# A helical minibinder against a Fis family transcriptional regulator

The target was a Fis family transcriptional regulator, or possibly one domain of it, and the binder was a helical miniprotein of 72 residues.

Target sequence: MNRKRNGGRYVSSKTSAKATLLPPKLESVRSLSLRSHIALAALRAGSGNGHLLSDLIRVLYLAWYLREAGFGAADRLLFPEAAEALERSAARATADNVWQVSPDDAAILERLLALHDQQLASTPVGAMLEAQKRLSRFAKSDRKTPWQDAGP

Starting binder: SEELKKELEKLKKEVEKLYKKVKKEKPDSDDMEEVKSMYDMLMPLVDNATEEDLKFIIKILEMMRDYFKSLL

A model of the two together, with the target as the first chain:
């Protein structure tokens, strides 16, 4: 039983047709938000790891697809800025074995998490399912970022 | 700094009390034990936290309080 990987993080494919019109349950929203914010707290403190960094990368890409679907208000530049912040942390971990984000990078990532909290509060389940499918397709592609082929 | 530490201690006690109440009243909540595990990971970070880190941890503790309240 692998509940930790699937434990109600986002939306299960077993969601009924009527339920897809409703936003995610409040306790699921809060649990997902907590996971993201704690990952950032650990990276701020130098106590992070690759799994926590990967969690934030997943949030970054999902937030992009939700914004592209019309959910959440954010400058498009937030996404490459957050990606660079995460890449700097990954590069430092590779070079120095230090899993940390700088205060300036943490501020960028806090803006990303604030956007995603807004998305979790307002996005219908059906739209969340679609964004998860797009993320899955991206993860299997050879594209480097979701926005690399987004036009002007 | 001493104000932040007092606020943190109050929130820590409140979250712990709420967790115990949820565990007693709603023991089958799927995410409850995962959030408790996150709390246990978070608390050691306090020992060497800067003032900015303390503000961040306090914000997360407020979110944990709200989470456990939402289960009741």
């Amino acid at each position: 039983m692998n509940r930790k990987r699937n434990g109600g993080r986002y939306v299960s494919s077993k969601t009924s047709a009527k339920a897809t019109l409703l936003p995610p349950k409040l306790e699921s929203v809060r649990s997902l938000s907590l996971r993201s914010h704690i990952a950032l707290a650990a990276l701020r403190a130098g106590s992070g790891n690759g799994h926590l960094l990967s969690d934030l990368i997943r949030v970054l890409y999902l937030a992009w697809y939700l914004r592209e679907a019309g959910f959440g208000a954010a400058d498009r530049l937030l996404f490459p800025e957050a990606a660079e912040a995460l890449e700097r942390s990954a590069a430092r971990a590779t070079a120095d074995n230090v899993w940390q984000v700088s205060p300036d990078d943490a501020a960028i990532l806090e803006r990303l998490l604030a956007l995603h909290d807004q998305q979790l509060a307002s996005t219908p389940v059906g739209a969340m399912l679609e964004a998860q499918k797009r993320l899955s397709r991206f993860a299997k592609s050879d594209r480097k970022t979701p926005w690399q082929d987004a036009g002007p | 700094s001493e104000e932040l530490k007092k606020e943190l201690e109050k929130l820590k006690k409140e979250v712990e009390k709420l967790y115990k109440k949820v565990k007693k009243e709603k023991p089958d909540s799927d995410d409850m034990e995962e959030v408790k595990s996150m709390y246990d990971m978070l608390m050691p970070l306090v020992d060497n936290a800067t003032e900015e880190d303390l503000k961040f941890i306090i914000k997360i503790l407020e979110m944990m309080r709200d989470y456990f309240k939402s289960l009741l």

The site ran along a helical stretch of the target from L26 to A45, where L34, I38 and A41 offered a nonpolar surface among the polar side chains of E27, R30, S31, R35, H37 and R44. The binder laid its second and third helices against it. All structures and binding outcomes here were computed, and none was measured. Each mutant was built on the running best and compared with it. Below, target residues are labelled as such, and all others belong to the binder.

## Helix 3

Modelling F56Y+S70T suggested much better binding to the target. F56 had rested against target L40, A41, R44 and E110. Tyrosine kept most of that packing, lost touch with target E110, and added both packing and a hydrogen bond to target H37. Further down the helix, S70 had only leaned on target R30, whereas T70 hydrogen-bonded to it and reached target L26 and E27. Both substitutions plausibly helped, one adding a hydroxyl near a histidine and the other a methyl near a leucine. This mutant became the running best.

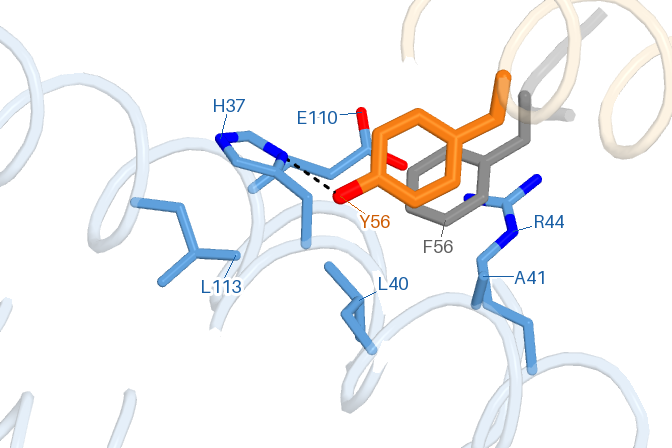
F56Y among target H37, L40, A41, R44 and E110, with the old side chain in gray, the new one in orange and target residues in blue. These views use one predicted model apiece and draw its polar contacts as dashes; the description keeps to bonds found in a majority of the models.

With M63I+D66S, predicted affinity fell sharply. M63 had stretched across target S33, L34 and H37, but the shorter, β-branched isoleucine reached only L34. S66 still contacted target R30, through its side chain where D66 had used its main chain, and Y67 slipped off target S31 and L34. The lost reach of methionine was a likely cause, though the serine could have contributed. Neither substitution was kept.

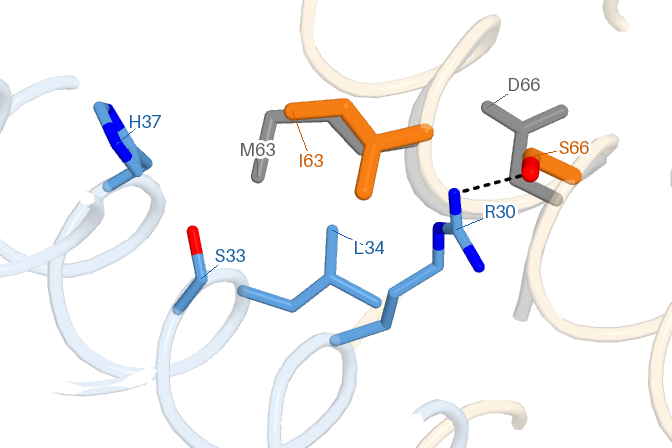
M63I and D66S beside target R30, S33, L34 and H37.

## Helix 2 and its neighbours

Consider next V35Q+M38W+L45Y, which tended to worsen binding in the prediction. Q35 added hydrogen bonds to target S31, and Y45 moved from target A41 out to A45 and S47. W38 touched target R35 and L52 but gave up methionine's hold on target L34 and I38. On helix 3, Y56 and M64 lost packing against target H37 and I38, respectively. The bulkier side chains may have disturbed the close fit at the nonpolar centre, and the mutant was dropped.

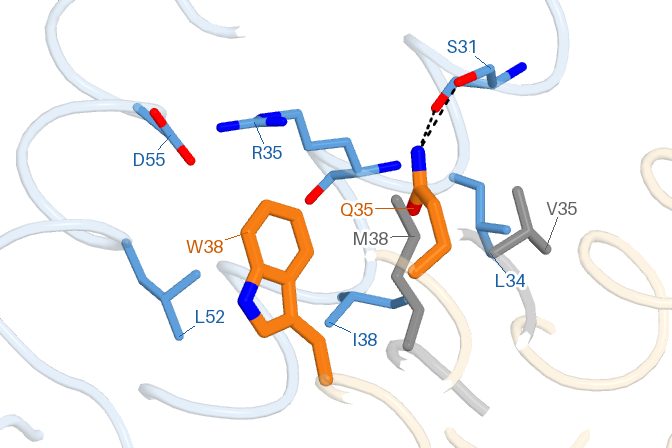
M38W and V35Q near target S31, L34, R35, I38 and L52.

Had D31M+E34D+Y56F gone ahead, the running best would have been by far the better predicted binder. D31 had hydrogen-bonded to target S31, E34 had formed a salt bridge with target R35, and Y56 had hydrogen-bonded to target H37. The mutant could not be placed reliably on the target, so its contacts were unknown. Disturbing these polar anchors together may have been too much, but no single substitution could be blamed.

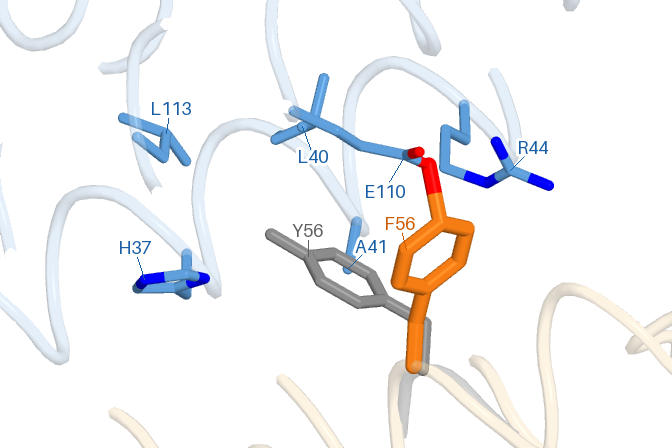
Y56F with target H37, L40, A41, R44 and E110.

The calculation for D30P+D66E pointed to better binding. Loop position 30 made no lasting contact as either residue. E66 retained the main-chain hydrogen bond to target R30 without aspartate's packing, while D31 gained packing on target S31 and E34 lost its salt bridge. These contacts did not explain the gain. Proline might have stiffened the loop leading into helix 2, and glutamate generally suits a helix better than aspartate. Both were carried forward.

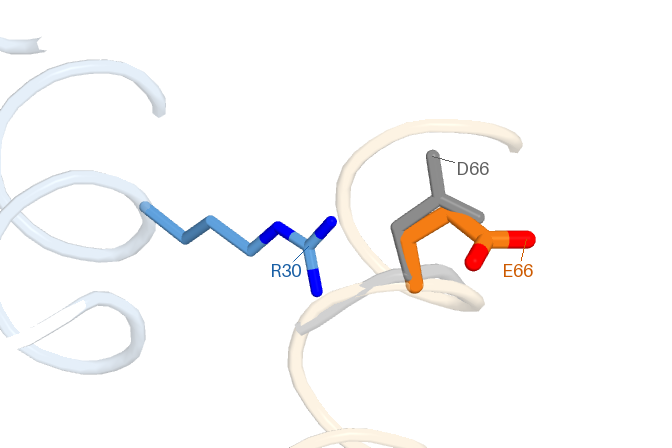
D66E next to target R30.

For E34W+M63H, computed affinity worsened. E34, which in this model lay against target G7, became a tryptophan that covered target G7, G8 and R35 and hydrogen-bonded to target S31. Meanwhile D31 lost that serine and V35 lost target L34. Like isoleucine before it, H63 touched only target L34, again suggesting that methionine's flexible length mattered. The running best stood.

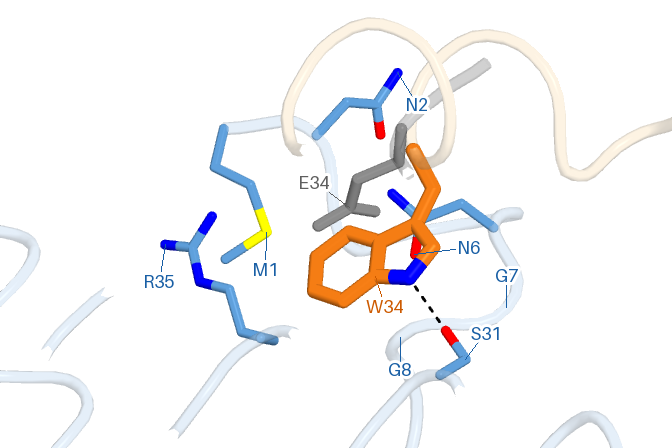
E34W near target G7, G8, S31 and R35.

V35T+L71E was expected to weaken binding greatly. Valine had packed against target L34, whereas the similarly shaped but more polar threonine made no consistent contact. L71 had only grazed target E27, and glutamate there brought like charges together. L42 and M64 also came away from target I38. Charge repulsion and thinner nonpolar packing probably outweighed the return of the E34 salt bridge, and the pair was discarded.

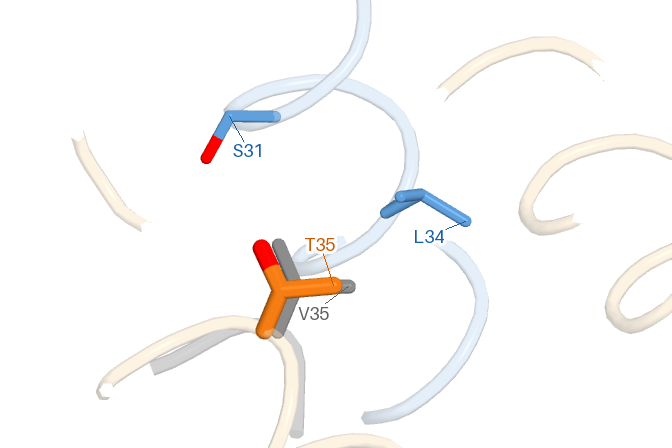
V35T beside target S31 and L34.

With D31A+D53N+I60V in place, the running best was outperformed as a predicted binder. A31 gave up aspartate's contacts with target G7 and S31, and N53 traded a salt bridge with target R44 for a glancing approach. V60 covered target H37 and I38 as isoleucine had. Elsewhere, M41 gained target L52 and L45 gained target A42, though V35 and M64 each lost some packing. The contacts gave no clear explanation, although the smaller valine may have let the helices settle differently. All three substitutions entered the running best.

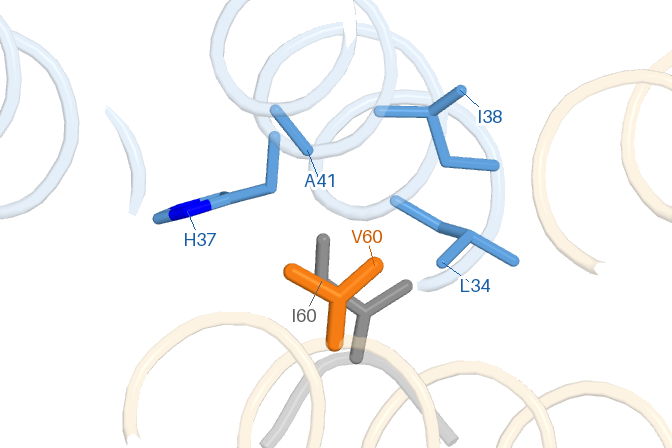
I60V against target L34, H37, I38 and A41.

## The rim of the interface

Modelling E33T+E66R suggested essentially unchanged binding. Position 33 stayed clear of the target. R66 lost the main-chain hydrogen bond to target R30 and put a positive charge beside it, yet still packed there, and T70 regained a hydrogen bond to that arginine. Charge at position 66 thus seemed to matter little, perhaps because long side chains at the rim can turn their tips toward solvent. With no gain, the pair was not adopted.

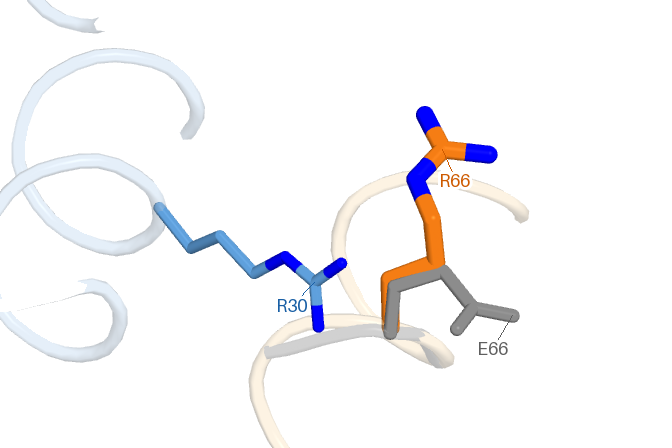
E66R alongside target R30.

Predicted affinity was maintained with L42I+Y67L. L42 had packed on target I38, whereas isoleucine only brushed target A41. L67 covered target R30, S31 and L34 just as tyrosine had, implying that nonpolar bulk was enough here without a ring or hydroxyl. The running best was retained.

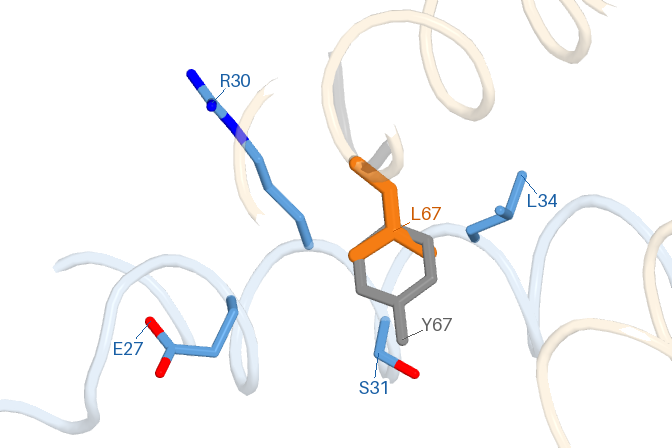
Y67L with target E27, R30, S31 and L34.

E34D+E52D also tended to leave computed binding alone. The shorter D34 lost the salt bridge with target R35 and merely skimmed target R5 and R9. D52 preserved the hydrogen bond to target R44, which came from the binder's main chain. The salt bridge therefore looked dispensable, as exposed ion pairs often are. Neither change was taken up.

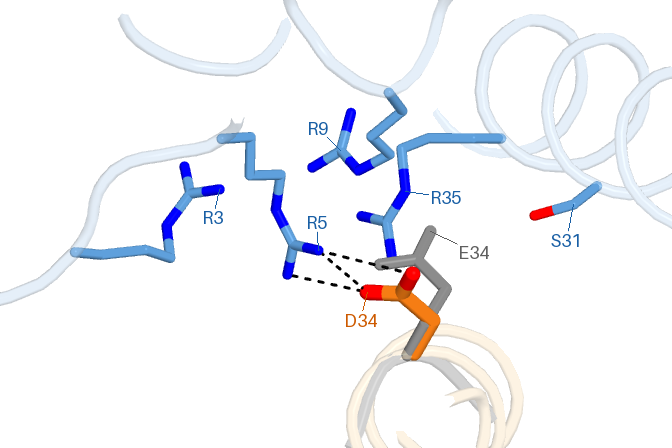
E34D near target R5, R9, S31 and R35.

Against P30D+M38Q+E66D, the running best remained much the stronger binder in the prediction. M38 had spanned target L34, R35 and I38, but Q38 held only I38. D30 stayed away from the target, and D66 kept its main-chain bond to target R30 while losing the packing. This rejected mutant both reversed an earlier favourable pair and thinned the central contacts, so either could have accounted for the loss.

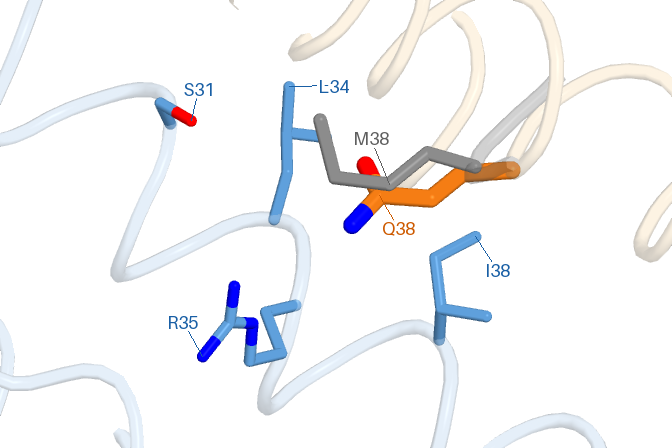
M38Q facing target S31, L34, R35 and I38.

The calculation for E52K+E66S indicated about the same binding. K52 lost the hydrogen bond to target R44 and scarcely reached it, while S66 reproduced glutamate's contacts with target R30. The pair was not kept, but this tolerance of serine made M63I the likelier culprit in the earlier M63I+D66S mutant.

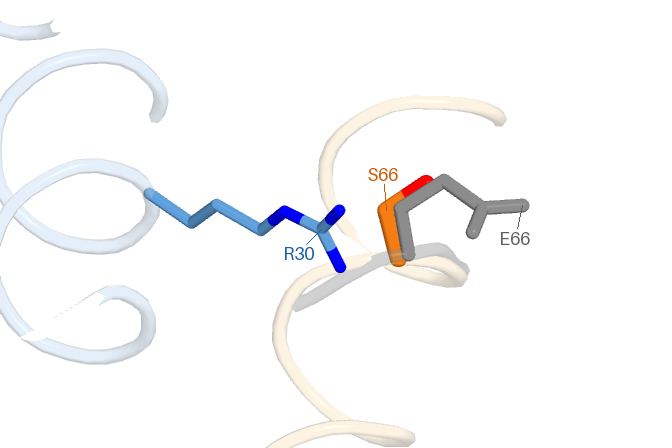
E66S next to target R30.

## Around target L34, I38 and H37

With E66K+Y67K, predicted affinity dropped. K66 drifted from target R30. K67 hydrogen-bonded to target S31 and still touched target L34, but no longer packed on that serine or on target R30, and E52 lost its bond to target R44. Since arginine had been tolerated at position 66, the more likely problem was a charge at position 67 beside the nonpolar patch. The mutant was set aside.

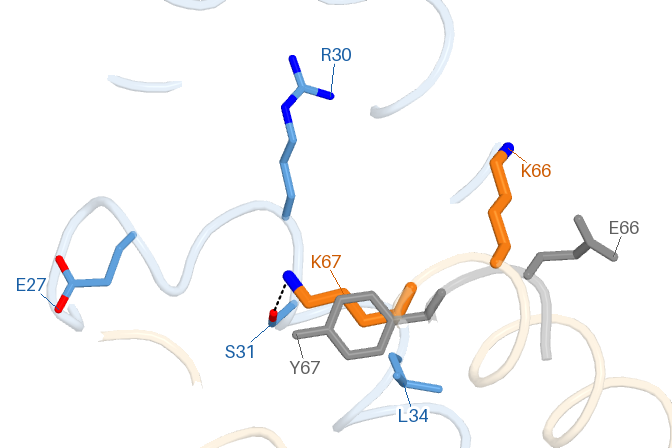
Y67K and E66K near target E27, R30, S31 and L34.

M38Q+E52P made little difference to modelled binding. This time Q38 packed on both target L34 and I38 and hydrogen-bonded to the main chain of target S31. The loop at P52 kept its main-chain contact with target R44, and N53 gained a hydrogen bond there. Glutamine could apparently stand in for methionine, which shifted suspicion for the P30D+M38Q+E66D loss toward the two aspartates. The running best stayed in place.

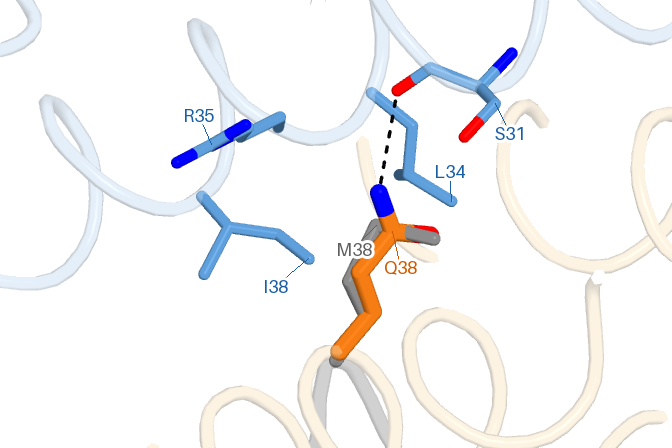
M38Q with target S31, L34, R35 and I38.

Adopting M38I+Y67R would have left a far poorer predicted binder than the running best. I38 of the binder kept target L34 and I38 while exchanging target R35 for S31. R67 packed on target E27, R30 and L34 and hydrogen-bonded to target S31 and the main chain of E27. However, E66 lost its bond to target R30 and M41 left target L52. The new hydrogen bonds may not have repaid the cost of burying a charge near target R30, though branching at position 38 could also have hurt.

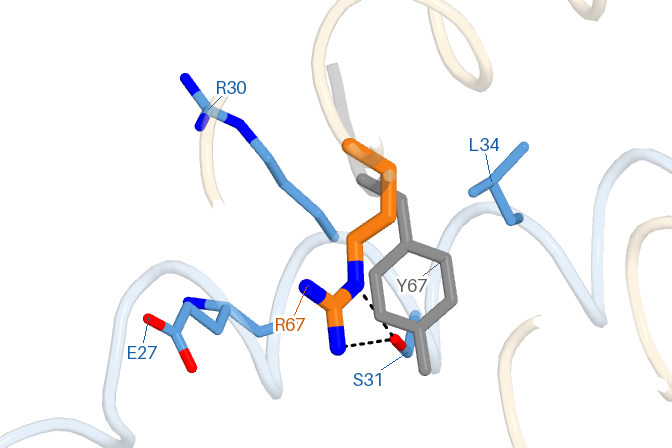
Y67R among target E27, R30, S31 and L34.

Modelling S37D+L45A+Y56I suggested much poorer binding. Position 37 made no stable contact before or after. L45 had covered target A41 and A42, whereas alanine hardly reached the surface. Y56 had by then lain across target H37, L40, A41, R44 and E110, but I56 touched only R44 and could not hydrogen-bond to H37. Stripping the packing from this end of the site probably explained the loss, and the mutant was rejected.

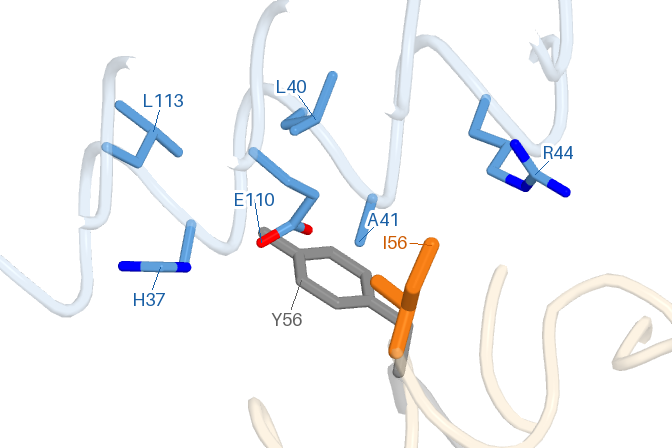
Y56I with target H37, L40, A41, R44 and E110.

## What the target wants

The best design overall carried D30P+D31A+D53N+F56Y+I60V+D66E+S70T. It had a confidently modelled interface and was predicted to bind far better than the start.

Final binder: SEELKKELEKLKKEVEKLYKKVKKEKPDSPAMEEVKSMYDMLMPLVDNATEENLKYIIKVLEMMREYFKTLL

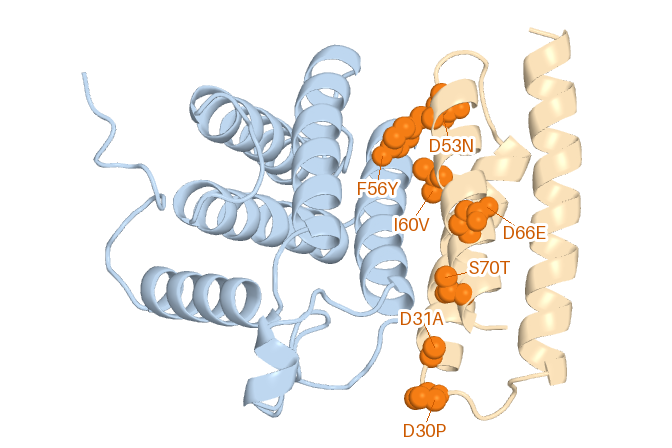
The final complex, with the target in pale blue, the binder in pale orange and the side chains that differ from the start as orange spheres.

Because the substitutions came in groups, the preferences at individual positions remain inferences. The predictions favoured tyrosine at binder position 56, packed by target L40, A41 and R44 and hydrogen-bonded to target H37. They favoured close nonpolar packing along target L34, I38, A41 and A42, supplied by M38, M41, L42, L45, V60, M63 and M64. Position 63 did best with methionine's reach, and position 38 with an unbranched, flexible chain, either methionine or glutamine. Position 67 suited an uncharged, bulky residue such as tyrosine or leucine, with threonine at 70 covering target L26, E27 and R30. Proline at 30 accompanied better predicted binding without touching the target.

Positions 33, 34, 52 and 66 were more forgiving, and the designs did not appear to depend on salt bridges to target R35 or R44. The predictions argued against a positive charge at 67, an acid at 71 facing target E27, polar replacements for V35, large aromatics crowded onto helix 2, and shorter side chains at 45, 56 and 63.